# Shaping a nanobody against a nucleotidyltransferase

Nucleotidyltransferase target: MISFLKQFKKNLQKKYKIQKAILFGSRARGDWLLTSDIDIILVSDDFASIPFRRRMADVLQYWNEDIDIEILCYTPAEFKRKKKEIGVVRQAVKEGVVI

Starting nanobody: QVQLQESGGGLVQAGGSLRLSCAASGSVLRHLIVGWYRQAPGKEREFVAGIDRRDSTDYADSVKGRFTISRDNAKNTVYLQMNSLKPEDTAVYYCAVVALRGLSSALRNPNYWAYWGQGTQVTVSS

Predicted complex (target, then binder):
Amino acid sequence: MISFLKQFKKNLQKKYKIQKAILFGSRARGDWLLTSDIDIILVSDDFASIPFRRRMADVLQYWNEDIDIEILCYTPAEFKRKKKEIGVVRQAVKEGVVI
Amino acid sequence: QVQLQESGGGLVQAGGSLRLSCAASGSVLRHLIVGWYRQAPGKEREFVAGIDRRDSTDYADSVKGRFTISRDNAKNTVYLQMNSLKPEDTAVYYCAVVALRGLSSALRNPNYWAYWGQGTQVTVSS
Repeated sequence: MISFLKQFKKNLQKKYKIQKAILFGSRARGDWLLTSDIDIILVSDDFASIPFRRRMADVLQYWNEDIDIEILCYTPAEFKRKKKEIGVVRQAVKEGVVI
Repeated sequence: QVQLQESGGGLVQAGGSLRLSCAASGSVLRHLIVGWYRQAPGKEREFVAGIDRRDSTDYADSVKGRFTISRDNAKNTVYLQMNSLKPEDTAVYYCAVVALRGLSSALRNPNYWAYWGQGTQVTVSS
């Protein structure tokens, strides 16, 4: 699991300066099933020029596994704000695994 | 960026059938919600059909029972099978994609979609 996530991040680095990548959700907690989605946060300044709704579609082009994945893409400023709010980003910071 | 290309449009007699295709750059469609919209001259774009990554589907009432959306992940292609065509189905048909977990009524709003294709003309003559 971690090796193909590291390869995914490495491939993304060809286009994006990925400043942080966090695995979260059931796969980070260790209570996952083989069919469980992978949940990832990506942080990069390069997302600033891209509307939020396009970011996940753009980065999915680098995902080659049959496993369903959910990717939340933030700028550092957006991530900093989101970690202070009650929600999935704050929980991911608490329980997630840095990749 | 994701690039989309529609194909399969054309001229057909009323009562006939066409199958539209939506292909994407890269092997990305299996992870996306794909929708079809149409726009007749002088009208706003309207939702036609959508399919999520688990093959759950939604249809506009005006096409329900006549149109079928499907996905072939091996071909990285989404199809719209259009049967029992009527002159009021005449429009430019667009595919669109967005990365969400599932279908919702919000997806009937064109502003929620991430990328759009260039469109393919469907003309149904009486």

The site combines a helical stretch of the target, from R53 to Q61, with acidic residues nearby: D37, E65, D66 and D68 in loops and E70 on a strand. Residues are numbered sequentially along each chain, not by an antibody scheme, and all mutations are in the binder. Every structure and binding effect described here is computed rather than measured.

## 1. H31Y+R54Y+A99M

Problem: What does H31Y+R54Y+A99M, one mutation in each CDR, do to the starting design?

Solution: The variant ranks far worse. Originally H31 rests against target L60 and W63, binder R54 pairs with target D37 and D68, and A99 meets target M56. No reliable complex emerges, and no mutation can be singled out.

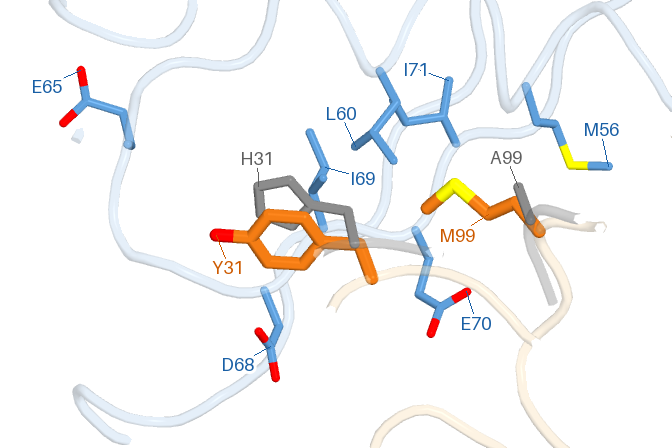
H31Y and A99M near target M56, L60 and D68, with old side chains gray, new ones orange and target residues blue. Here and below, any dashes link polar atoms that lie close in one sampled model; some don't hold up in repeat predictions, and the text doesn't count them.

## 2. V28L+A99M+A114Q

Problem: How does V28L+A99M+A114Q fare, enlarging side chains in CDR1 and CDR3?

Solution: The calculation strongly disfavors it and cannot place it convincingly. Beforehand, V28 meets target L60 and Q61, A99 target M56, and A114 target R53 and R54. Added bulk may crowd this helical surface.

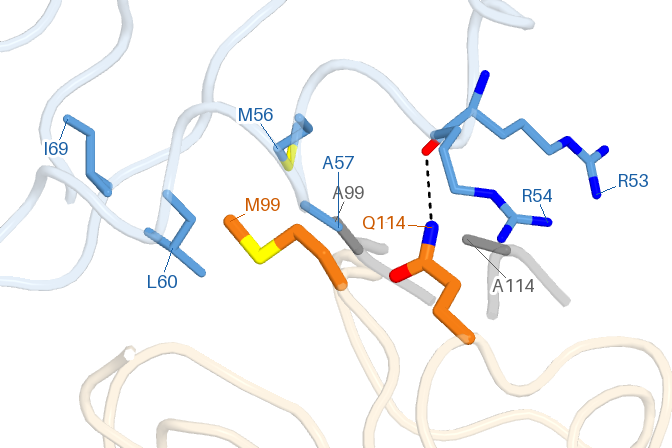
A99M and A114Q near target R53, R54 and M56.

## 3. L100G

Problem: What happens when L100G removes a CDR3 side chain?

Solution: Predicted binding is stronger, making this the running best. Leucine has no lasting target contact, and glycine only grazes target E70. Extra backbone freedom may help the loop settle.

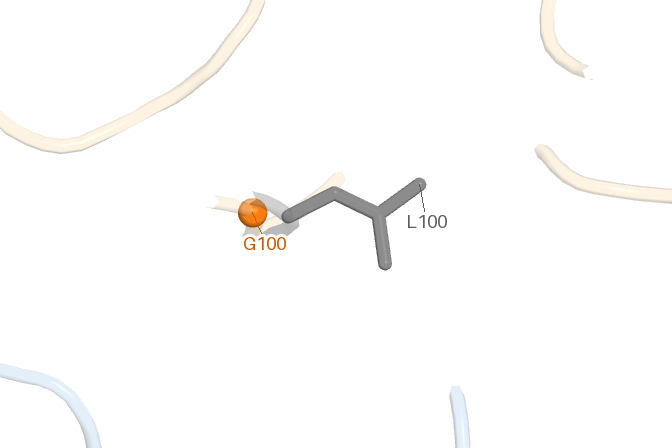
L100G, with no target residue close enough to draw.

## 4. G102P+N111D+Y112E

Problem: What comes of putting a proline and two acids into CDR3 with G102P+N111D+Y112E?

Solution: The variant ranks about the same and is not kept. Position 102 stays off the target, while 111 and 112 still only brush target R53. Binder R101 loses its contacts with target D37, D39 and E70, suggesting they are dispensable.

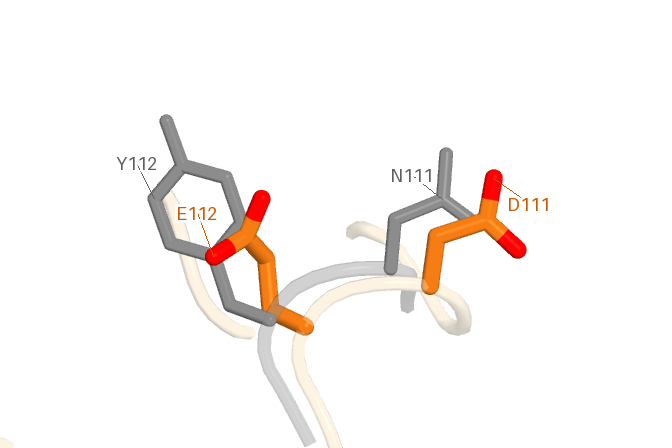
N111D and Y112E, with no target residue close enough to draw.

## 5. Y115H

Problem: How does CDR3 respond to the smaller ring of Y115H?

Solution: The variant is predicted to bind far more weakly. Histidine keeps tyrosine's contact with target R54 and its hydrogen bond to target D58, but no longer packs against D58. Elsewhere, binder R54 loses its salt bridge to target D37. The larger ring may cover the helix better, and new CDR1 contacts with target L60 and Q61 do not compensate.

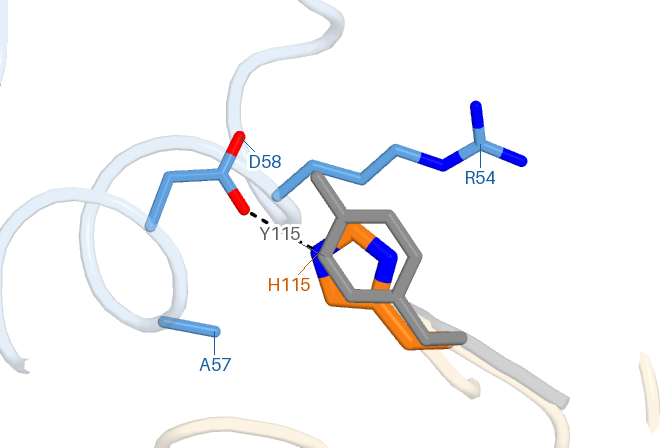
Y115H beside target R54, A57 and D58.

## 6. R53Y

Problem: What if R53Y trades a CDR2 charge for an aromatic ring?

Solution: It underperforms in silico. Binder R53 forms salt bridges with target D37 and E70 and a hydrogen bond to the backbone of target I69. Tyrosine retains only the packing against target D68, so this acidic patch probably prefers a positive partner.

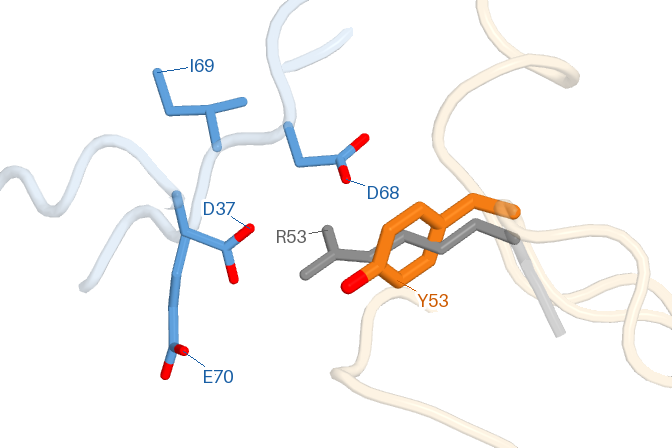
R53Y beside target D37, D68, I69 and E70.

## 7. R53K+A114D+Y115W

Problem: Where does R53K+A114D+Y115W, spanning CDR2 and CDR3, rank?

Solution: It ranks far worse, with no dependable binding geometry. The mutations alter the residue facing target D37 and E70 and the pair lying along target R53, R54 and D58. Aspartate or tryptophan may fit the helix poorly, but their effects are not separated.

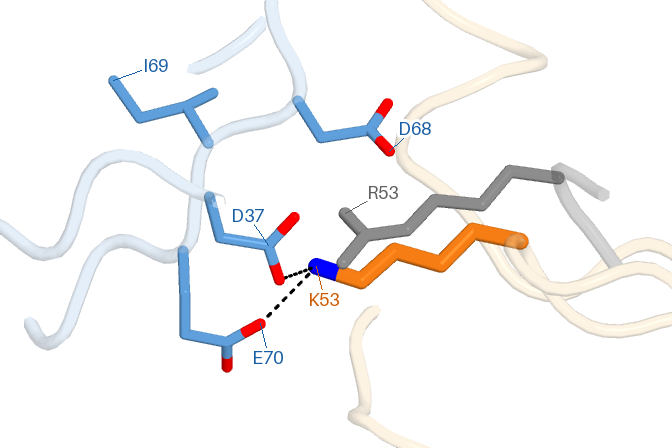
R53K near target D37, D68, I69 and E70.

## 8. D55G+V98N+G102R

Problem: What follows when D55G+V98N+G102R makes CDR2 and CDR3 more positive?

Solution: Predicted binding is essentially unchanged, and the running best stands. None of these positions steadily touches the target, before or after. Binder A99 gains contact with target A57, while binder R53 loses its salt bridge to target D37.

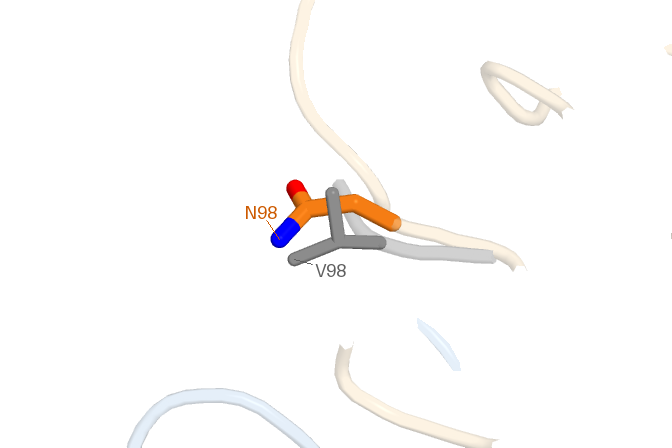
V98N, with no target residue close enough to draw.

## 9. D55G+V98A+Y112E

Problem: How does D55G+V98A+Y112E, with smaller side chains in CDR2 and CDR3, compare?

Solution: It is favored by the calculation and becomes the running best. Positions 55 and 98 remain out of steady contact, and 112 still skims target R53. Binder L32 gains target L60, while A114 stops packing against target R53. These shifts do not clearly explain the gain.

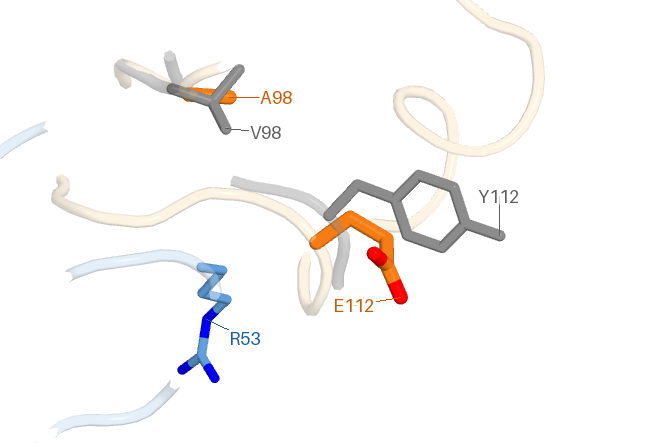
Y112E and V98A, shown with target R53.

## 10. V28I+L32I+A106L

Problem: What do the hydrophobic swaps V28I+L32I+A106L in CDR1 and CDR3 do?

Solution: The variant is predicted to bind more tightly and is carried forward. I28 keeps valine's contact with target L60 and adds target Q61, to which binder S25 now hydrogen-bonds. Position 32 withdraws from target A57 and L60, 106 stays clear, and binder R101 loses its acidic partners. A better fit around target Q61 may outweigh those losses, though no mutation is isolated.

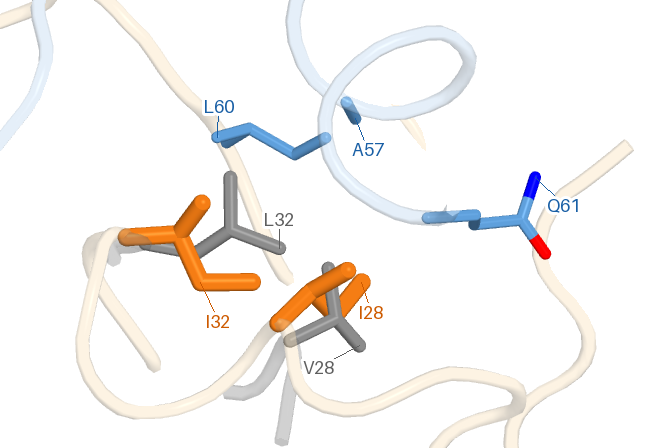
V28I and L32I beside target A57, L60 and Q61.

## 11. I32L+G100L+E112Y

Problem: What if I32L+G100L+E112Y restores three starting residues in CDR1 and CDR3?

Solution: Predicted binding is weaker. L32 regains target A57 and L60, L100 gives up glycine's faint contacts with target M56 and E70, and 112 still grazes target R53. Contacts also appear elsewhere, including a salt bridge from binder R30 to target D68, so they do not explain the decline.

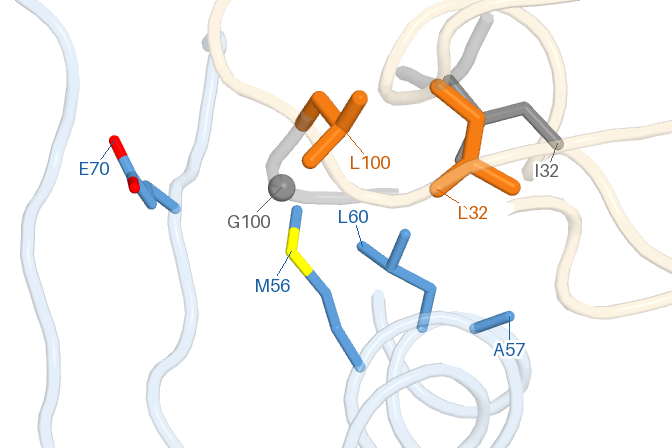
I32L and G100L near target M56, A57, L60 and E70.

## 12. H31W+A99I+Y115D

Problem: How does H31W+A99I+Y115D fare, enlarging two side chains and making a third acidic?

Solution: It underperforms badly in silico, yielding no credible complex. In the running best, H31 meets target L60 and W63, A99 target M56 and A57, and Y115 target R54, A57 and D58. Crowding is plausible, as is repulsion between binder D115 and target D58.

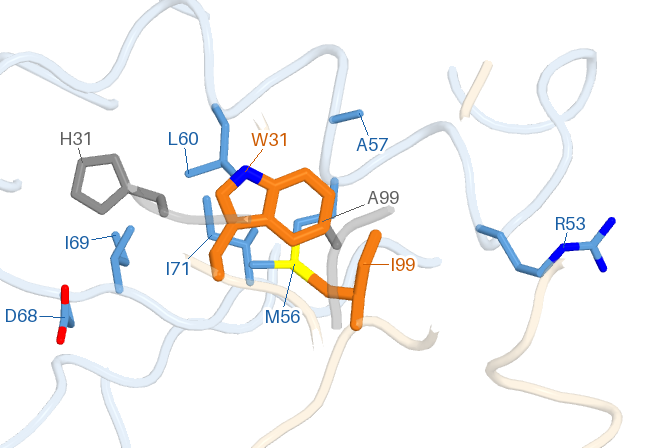
H31W and A99I near target M56, A57 and L60.

## 13. R53K

Problem: What does R53K in CDR2 do alone?

Solution: The ranking hardly moves, and arginine stays. Lysine preserves the salt bridges to target D37 and E70, though not the packing against E70. Together with R53Y, this suggests that charge matters more here than exact shape.

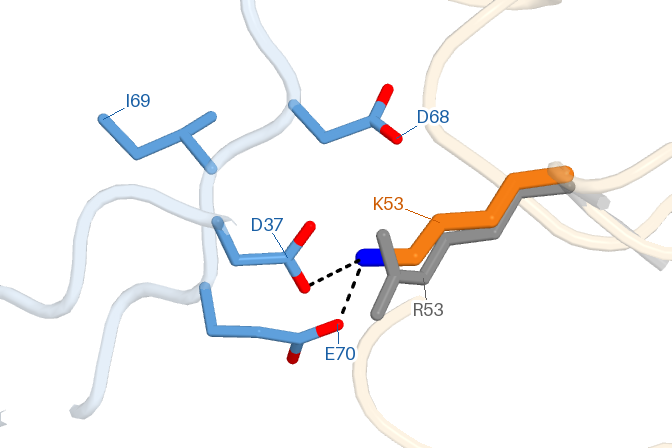
R53K beside target D37, D68, I69 and E70.

## 14. H31I

Problem: What happens when H31I replaces a CDR1 ring with a branched hydrocarbon?

Solution: Predicted binding is much weaker. Isoleucine still meets target L60 and W63, but binder S25 and I28 lose target Q61, while I28 and I32 gain target A57. Histidine's flat, polar ring may position CDR1 in a way isoleucine cannot.

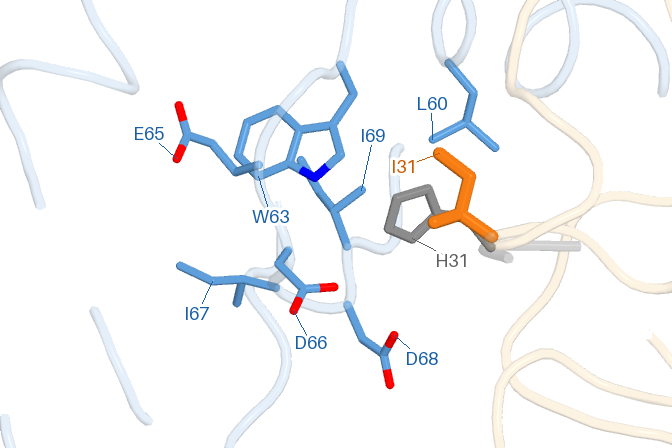
H31I beside target L60, W63 and residues E65 to I69.

## 15. I28V+A99M+Y115F

Problem: How does I28V+A99M+Y115F rank, trimming two side chains and lengthening another?

Solution: The calculation heavily disfavors it and finds no trustworthy arrangement. Phenylalanine lacks the hydroxyl that presumably bonds to target D58, valine may fall short of target Q61, and methionine may crowd target M56 and A57. Any of these could contribute.

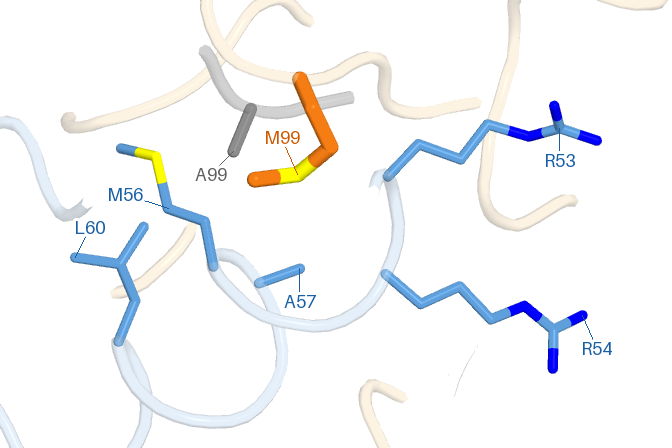
A99M near target R53, R54, M56, A57 and L60.

## 16. A99M

Problem: What does A99M in CDR3 do by itself?

Solution: The variant ranks worse. Methionine keeps alanine's contact with target M56 and reaches target F52, but loses target A57. A small side chain probably lets the loop sit closer to the helix.

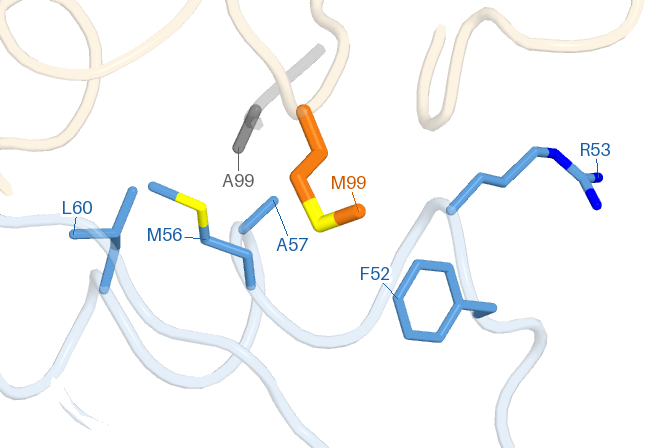
A99M beside target F52, M56 and A57.

## What this target wants

The overall best is variant 10, carrying V28I+L32I+D55G+V98A+L100G+A106L+Y112E. It ranks far better than the start, and its predicted interface is moderately confident.

Final nanobody: QVQLQESGGGLVQAGGSLRLSCAASGSILRHIIVGWYRQAPGKEREFVAGIDRRGSTDYADSVKGRFTISRDNAKNTVYLQMNSLKPEDTAVYYCAVAAGRGLSSLLRNPNEWAYWGQGTQVTVSS

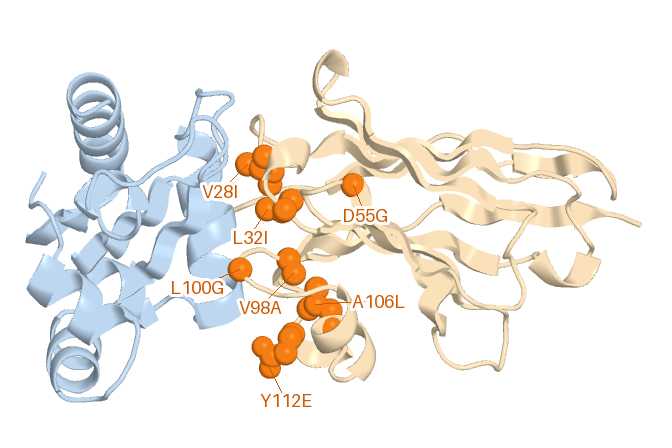
The final complex, with the target pale blue, the binder pale orange and side chains that differ from the start as orange spheres.

Along the target helix, the predictions favor a close fit: binder H31 against target L60 and W63, a small A99 against target M56 and A57, and Y115 lying on target R54 and A57 while hydrogen-bonding to target D58. Binder W113 and A114 add backbone hydrogen bonds with target R53 and R54. Binder V2, S25 and I28 gather around target Q61, although I28 is favored only as part of a combination.

Toward the acidic patch, the predictions favor arginine or lysine at binder position 53, facing target D37 and E70. Binder R30 pairs with target D66 but is never varied. At the interface edge, glycine is preferred to leucine at binder position 100.

The predictions argue against methionine at binder position 99, isoleucine at 31, tyrosine at 53 and histidine at 115. Every variant that replaces binder H31 or Y115 ranks far worse, so they favor keeping both rings and exploring the positions around them.